An antibody Fv against the hydrogenase-2 operon protein HybG

The surface this antibody covers on HybG, from Fodinibacter luteus, is mostly strands and their connecting loops, with a helix at one side. It mixes small hydrophobic side chains with charged ones and offers some exposed backbone. All the structures and outcomes here come from computation, and none has been measured in an experiment.

Target sequence: MCLGEIAQIVTVGPGREAVARGTSRVLELSLITLDEPVRPGDWVVVHSGFALSRLEPDEAREALALREAAPGPTPDPPMKGSA

Starting design: VH: QVQLVQSGAEVKKPGASVKVSCKASGYSFTGTFIHWVRQAPGQGLEWMGYIETDGVTIEYNQKFKDRVTMTRDTSTSTVYMELSSLRSEDTAVYYCARERLELLGFDYWGQGTLVTVSS VL: DVVMTQSPLSLPVTLGQPASISCRSSQSLVLGGGLTLLHWFQQRPGQSPRRLIYKASNRDSGVPDRFSGSGSGTDFTLKISRVEAEDVGVYYCSQSVDLPATFGGGTKVEIK

Modelled complex:
């Protein structure tokens, strides 16, 4: 399972929809897969437009730090069909 | 009344660093974002990055990522921007600007700090 | 990066006449629910920028009603219905959808 994108909630709409700040862009996402309430300022893990879990502030800090450390020089993509 | 007051003008040589402060007053400093935007003489506005005042987020424009550092001191309601390895093209007025979480743009700006980089 | 293109770059206007400034973005600034992340700023000579319009059409507190913003998608307009001497300065549009935040090149309004 890939790490999801980390985003901070900006607004929560009436239809279980939200707008959030991602690391590089504003995201529209659904809260329908999340059983916990969220408020503006809360952090969530996002995958395919859905909020999967809420993060506490310390958890969000650690997750963002891992994401910043992870992107090093991008290796060349694997060759397709080499077999 | 909301105010962002920046440190005074600086003259630097190429290769040096500069650290500009931005002190906030007239509002609750926590729960907001401070952005840095620069303006070279006679030119437009260029975004450098932002720091969340008491949260976890710092984001830099990739153009400056290796040279810019933003820090904060919540006890004095102050944000700092340090730009290293200065070049002549870094001569600009540097502004701090407040943004609230609501994504409504920069509602209050500091007075600007002129940084001049010359041999 | 989202490219913001303003026109005209220079706009001499007779006092009391209207002014119109165009801003175009390289991608849509409209999100779901009609949220439009396009903002307008005024920079008077020798001063810091000041927010005029947020979310394309919302006038900031204390901004005179002669200023209005409109547009959607990638095309936006700032209008001044009757230019006054205090309106001299440079006007910038800005987007807040993607990082880095980007600004248009500016439109200098001056009295003829």
């Amino acid at each position: 399972m890939c790490l999801g994108e980390i985003a901070q909630i900006v607004t929560v709409g009436p239809g279980r929809e939200a707008v959030a700040r991602g690391t590089s862009r504003v995201l529209e996402l659904s809260l329908i897969t999340l059983d916990e309430p969220v408020r503006p300022g809360d952090w969530v893990v996002v995958h395919s437009g859905f909020a999967l879990s809420r993060l506490e502030p310390d958890e969000a800090r650690e997750a963002l730090a891992l994401r910043e450390a992870a992107p090093g020089p991008t290796p060349d993509p694997p060759m397709k069909g080499s077999a | 009344q909301v105010q962002l007051v920046q440190s005074g003008a600086e003259v630097k040589k190429p290769g040096a660093s500069v650290k500009v402060s931005c002190k906030a007053s007239g509002y609750s400093f926590t729960g907001t974002f401070i952005h840095w935007v620069r303006q070279a003489p006679g030119q437009g506005l260029e975004w450098m990055g932002y720091i969340e005042t008491d949260g976890v987020t710092i984001e830099y424009n990739q153009k400056f990522k290796d040279r810019v550092t933003m820090t904060r001191d919540t006890s004095t309601s102050t944000v700092y921007m340090e730009l290293s390895s200065l070049r002549s093209e870094d001569t600009a007025v540097y502004y701090c600007a407040r943004e609230r979480l609501e994504l409504l743009g920069f509602d209050y700006w500091g007075q600007g700090t002129l940084v001049t980089v010359s041999s | 990066d989202v490219v913001m293109t303003q026109s005209p770059l220079s706009l001499p206007v007779t006092l009391g006449q209207p002014a119109s400034i165009s801003c175009r973005s390289s991608q849509s600034l409209v999100l779901g629910g009609g949220l439009t992340l396009l903002h307008w700023f005024q920079q008077r000579p020798g001063q810091s920028p000041r927010r005029l319009i947020y979310k394309a059409s919302n006038r900031d507190s204390g901004v005179p009603d002669r200023f209005s913003g409109s547009g959607s998608g990638t095309d936006f307009t700032l209008k001044i219905s009757r230019v006054e001497a205090e309106d001299v300065g440079v006007y910038y549009c800005s987007q807040s959808v993607d990082l880095p935040a980007t600004f248009g090149g500016g439109t200098k309004v001056e009295i003829k």

Numbering runs sequentially along each chain and follows no antibody scheme. At the start, heavy-chain Glu99 forms a salt bridge with the target's Arg21, heavy-chain Leu101 and Leu103 lie against the neighbouring strands, and heavy-chain Val56 reaches the helix. The light-chain loops cover the target's Val19, Ser24, Val26 and Glu28. Each mutant is made from the best design so far and compared with it.

I'd call light-chain V97L a predicted winner for binding the target. Val97, in CDR-L3, makes a backbone-to-backbone hydrogen bond with the target's Val26. Leucine keeps that bond and also rests its side chain against Val26, so the extra carbon probably buys some hydrophobic contact. The edit is carried forward.

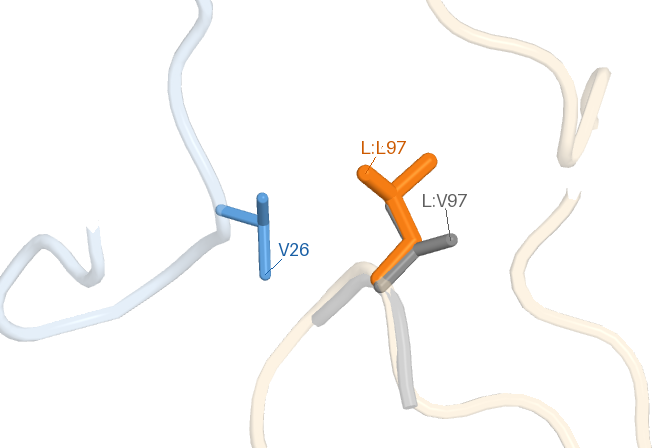
Light-chain V97L beside the target's Val26, with the old side chain gray, the new one orange and target residues blue. The close-ups each come from a single predicted structure, whose polar contacts are dashed; the text goes by what most predictions agree on, which may be fewer bonds.

In the heavy-chain V56I variant, the modelled interaction with the target is preserved. This CDR-H2 valine sits against the target's Trp43, Arg61 and Leu64, and isoleucine adds Ala60. Elsewhere, light-chain Gly33 gains a backbone hydrogen bond to the target's Glu28, while heavy-chain Arg100 loses one to the target's Arg21. With no net gain, valine stays.

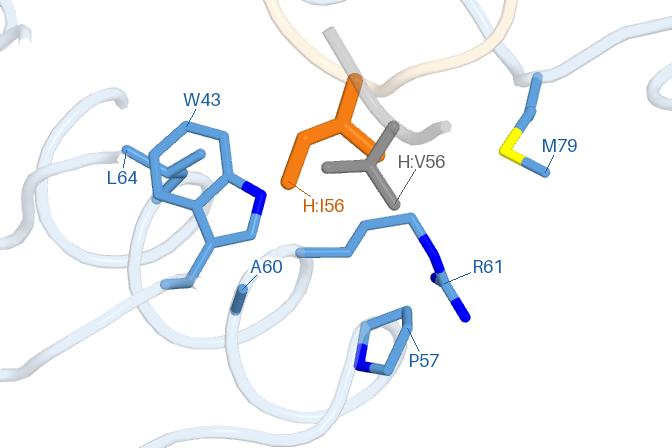
Heavy-chain V56I with the target's Trp43, Pro57, Ala60, Arg61 and Leu64.

With light-chain G32S, the predicted complex is likely no different in strength from that of the best design so far. Gly32, in CDR-L1, has a backbone hydrogen bond to the target's Glu28. Serine keeps it and adds a side-chain bond, and light-chain Gly33 bonds to Glu28 too, but light-chain Leu31 comes off the target's Val26. Exposed hydrogen bonds compete with water, which may be why they bring so little. The edit is dropped.

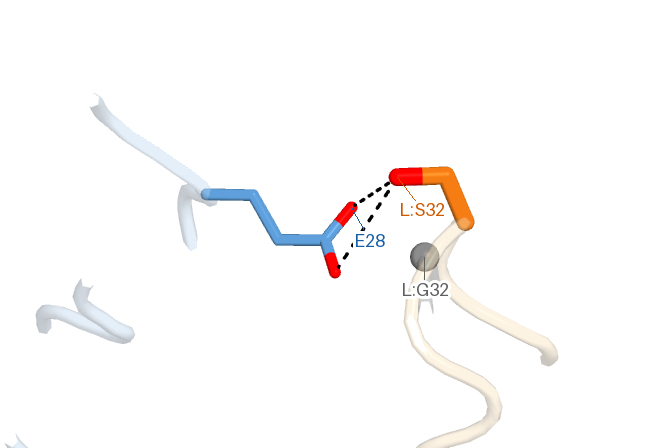
Light-chain G32S beside the target's Glu28.

Carrying light-chain L97Y, the modelled complex appears far less stable than the best design so far. The backbone bond to the target's Val26 survives, but leucine's side-chain contact is gone. I suspect the rigid ring fits poorly here, though that one loss hardly explains so large a drop. Leucine stays.

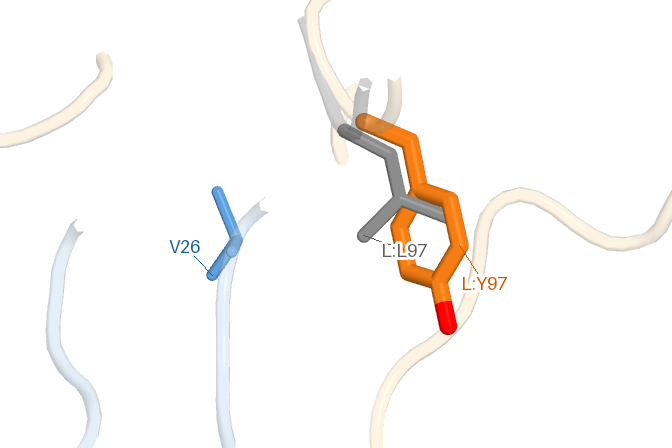
Light-chain L97Y beside the target's Val26.

With heavy-chain E99M + light-chain G32E, predicted affinity will probably fall sharply. The antibody can no longer be placed reliably on the target, so there are no new contacts to read. Methionine removes the CDR-H3 charge that paired with the target's Arg21, and the new glutamate puts an acid where glycine bonded to the target's Glu28. Either could hurt, and this mutant cannot separate them. Both are discarded.

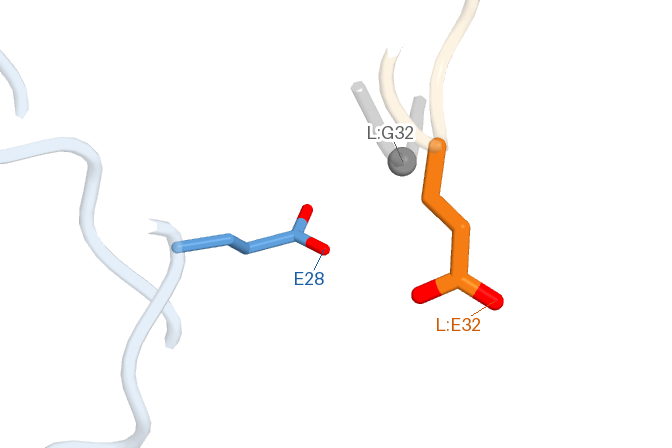
Light-chain G32E and the target's Glu28, with the variant laid onto the earlier design's pose.

Introduced into this binder, light-chain L97R is a predicted setback for binding. Arginine retains the backbone bond to the target's Val26, but gives up the hydrophobic contact and brings a positive charge close to the target's Arg25. Heavy-chain Arg100 also loses its bond to the target's Arg21. Repulsion plausibly adds to the lost packing, and leucine again stays.

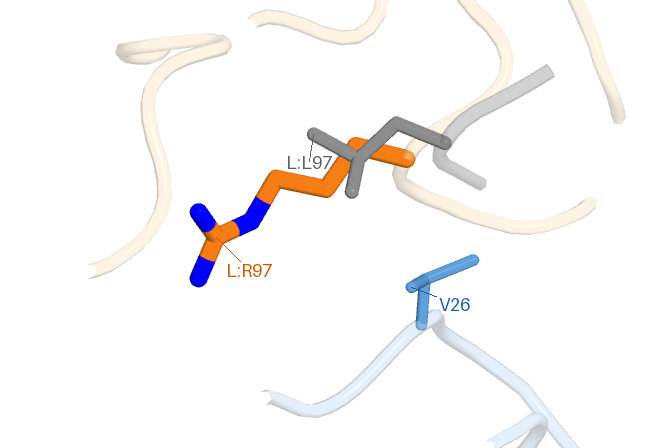
Light-chain L97R beside the target's Val26.

I'd call heavy-chain E99G a heavy loser for predicted binding, and it is not kept. Glycine deletes the side chain that formed the salt bridge with the target's Arg21, and no trustworthy binding geometry emerges. This time the edit stands alone. Glycine may also loosen the loop, but since the methionine mutant loses its pose too, the missing charge pair is the simplest shared explanation.

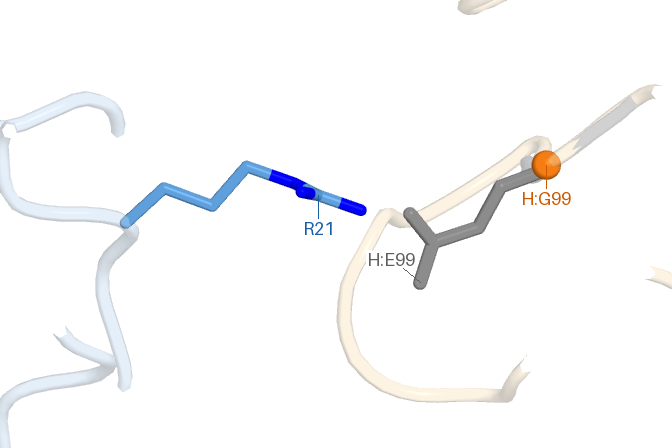
Heavy-chain E99G and the target's Arg21, with the variant laid onto the earlier design's pose.

In the heavy-chain F33L + L101F variant, the computed interaction holds at about the same strength. Leucine at 33, in CDR-H1, leans on the target's Arg21 as phenylalanine did. At 101, in CDR-H3, the ring keeps leucine's contacts with the target's Val10 and Pro40 and spreads onto Gln8, Ile9 and Gly41. Heavy-chain Arg100 loses its bond to Arg21. The edits may each be neutral or may cancel, and neither is adopted.

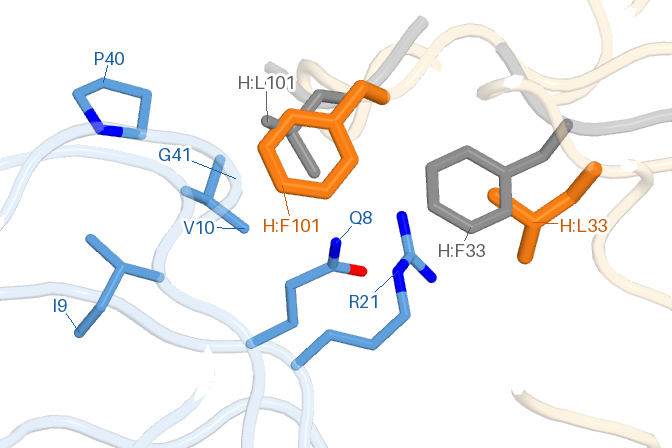
Heavy-chain F33L + L101F with the target's Gln8, Ile9, Val10, Arg21, Pro40 and Gly41.

The complex formed with light-chain L97F is predicted to be looser than that of the best design so far. Like tyrosine, phenylalanine holds the backbone bond to the target's Val26 without the side-chain contact. So tyrosine's hydroxyl is unlikely to be the whole problem: the site seems to prefer a branched aliphatic shape to a flat ring. Leucine remains.

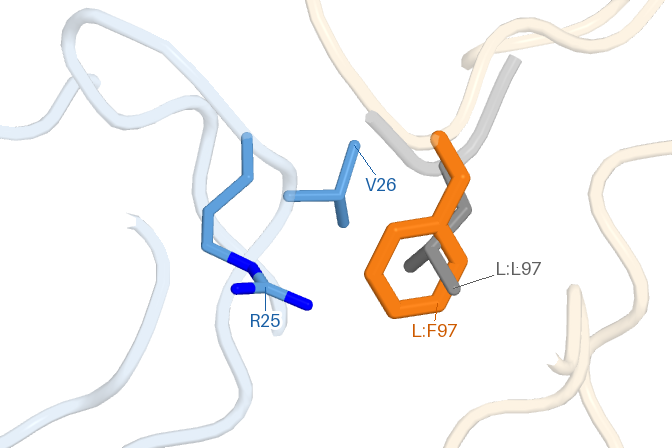
Light-chain L97F with the target's Arg25 and Val26.

Carrying light-chain L35I + D98G, the computed complex appears less stable than the best design so far. Leu35, in CDR-L1, lies against the target's Val19, which isoleucine only grazes. Position 98, in CDR-L3, makes little contact with the target's Ser24 and Arg25 either before or after, though glycine removes a negative charge near that arginine. Poorer packing or weaker attraction could be responsible, and both edits are dropped.

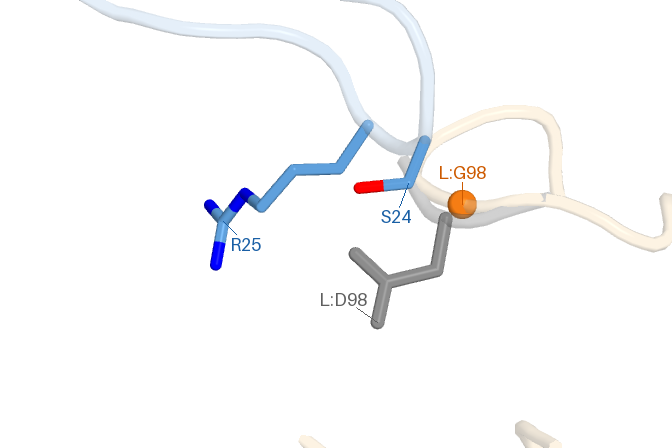
Light-chain D98G with the target's Ser24 and Arg25.

With light-chain L37M, affinity for the target is expected to decrease. Leu37, in CDR-L1, presses on the target's Val26, whereas methionine scarcely reaches it. CDR-H3 loosens too: heavy-chain Leu101 leaves the target's Val10, and heavy-chain Arg100 and Leu103 lose contacts with the target's Arg21. The branched leucine may help seat both chains, and it stays.

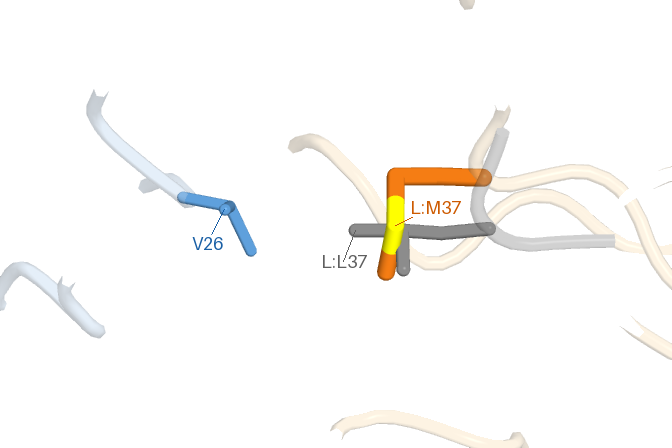
Light-chain L37M beside the target's Val26.

Introduced into this binder, light-chain G33L is a predicted improvement for binding. Gly33, in CDR-L1, only brushes the target's Glu28. Leucine lies across the target's Thr11, Gly13, Glu17, Ala18 and Val19, and the antibody shifts its pose. The likely benefit is burial of strand surface that glycine could not cover, though the shift may contribute. This becomes the best design so far.

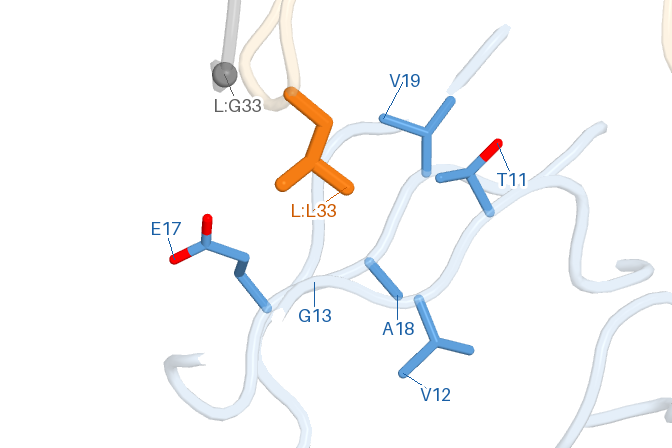
Light-chain G33L with the target's Thr11, Val12, Gly13, Glu17, Ala18 and Val19, the old binder laid onto the new pose.

I'd call heavy-chain V56I, on this new background, neutral for predicted binding. Valine now rests only on the target's Leu64. Isoleucine adds the target's Arg61 and the pose moves again, but the added contact brings no clear benefit, so valine is retained.

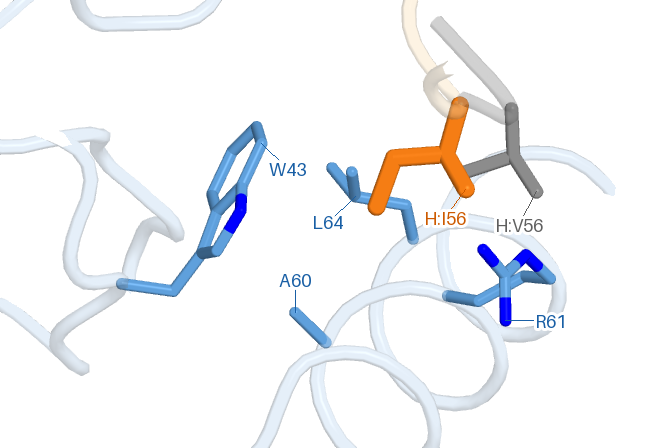
Heavy-chain V56I with the target's Trp43, Ala60, Arg61 and Leu64, the old binder laid onto the new pose.

In the heavy-chain F33Y + light-chain G32I variant, the predicted interaction is strengthened. Tyrosine keeps phenylalanine's contact with the target's Arg21 and adds a hydrogen bond to the target's Gln8. Isoleucine keeps glycine's backbone bond to the target's Glu28 and lays its side chain against Glu17, Val19 and Glu28, while light-chain Leu33 gives up Val19. As the pose shifts, heavy-chain Val56 trades the target's Leu64 for Ala60, and heavy-chain Thr57 and Glu59 meet the target's Trp43 and Thr23, respectively. Both edits make chemical sense, but neither can be credited alone. They go forward together.

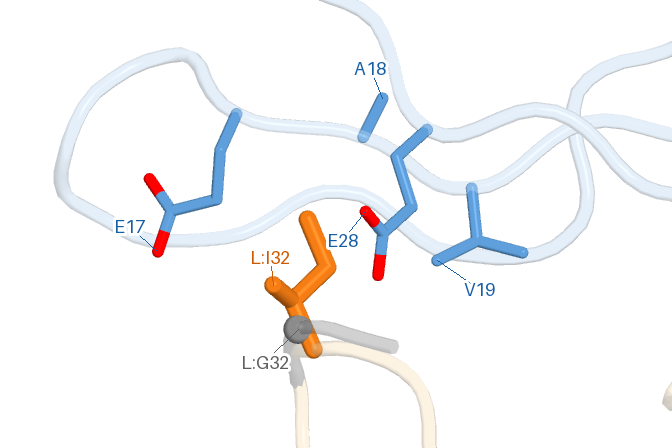
Light-chain G32I with the target's Glu17, Ala18, Val19 and Glu28.

With heavy-chain V56I added to that design, the modelled complex is likely no tighter or looser. Valine touches the target's Trp43 and Ala60, whereas isoleucine touches Trp43, Pro57 and Arg61, and heavy-chain Glu59 leaves the target's Thr23. Once more the extra methyl rearranges contacts without apparent profit, and valine stays.

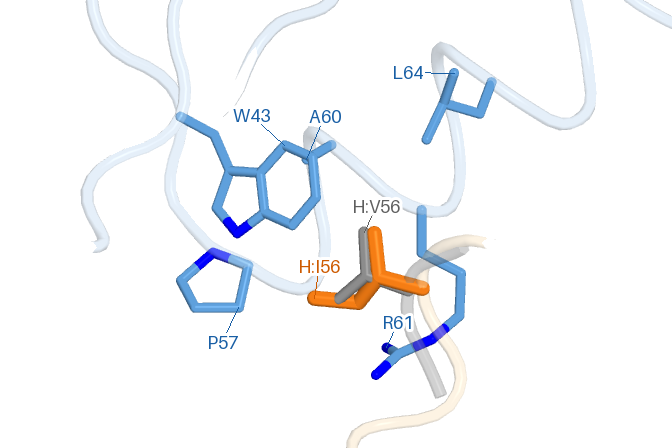
Heavy-chain V56I with the target's Trp43, Pro57, Ala60, Arg61 and Leu64.

The best design overall carries heavy-chain F33Y and light-chain G32I + G33L + V97L. Its interface is modelled with confidence, and it is predicted to bind far better than the starting design.

Final design: VH: QVQLVQSGAEVKKPGASVKVSCKASGYSFTGTYIHWVRQAPGQGLEWMGYIETDGVTIEYNQKFKDRVTMTRDTSTSTVYMELSSLRSEDTAVYYCARERLELLGFDYWGQGTLVTVSS VL: DVVMTQSPLSLPVTLGQPASISCRSSQSLVLILGLTLLHWFQQRPGQSPRRLIYKASNRDSGVPDRFSGSGSGTDFTLKISRVEAEDVGVYYCSQSLDLPATFGGGTKVEIK

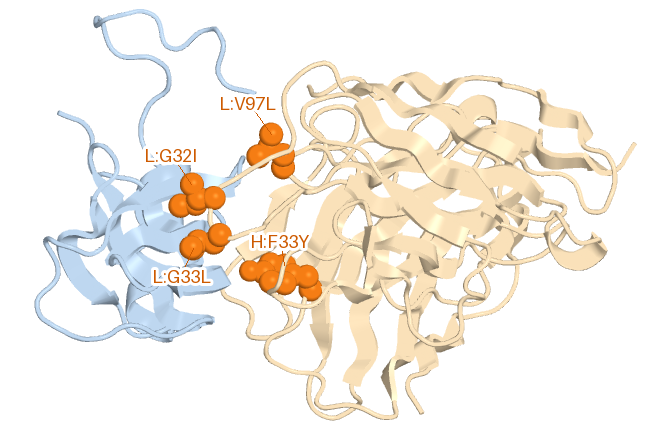
The whole final complex, with the target pale blue, the binder pale orange and the side chains that differ from the start as orange spheres.

What the predictions favor is a charge pair surrounded by well-fitted hydrophobic contacts. The target's Arg21 wants the acid at heavy-chain 99, with heavy-chain Leu101 and Leu103 covering the nearby Val10. Heavy-chain Tyr33 suits Arg21 and Gln8, and light-chain Ile32 suits Glu17, Val19 and Glu28, though the evidence supports these edits only as a pair. The target's strand surface from Thr11 to Ala18 rewards leucine over glycine at light-chain 33.

Around the target's Val19 and Val26, the predictions favor keeping leucines at light-chain 31, 35, 37 and 97, along with the CDR-L3 backbone bonds to Ser24 and Val26. Leu97 is the best residue tried at its position, although its side-chain contact with Val26 is no longer evident in the final pose. Heavy-chain 56, by the helix, takes valine or isoleucine equally well. The things to avoid are removing heavy-chain Glu99, putting a ring or arginine at light-chain 97, and swapping light-chain Leu37 for methionine.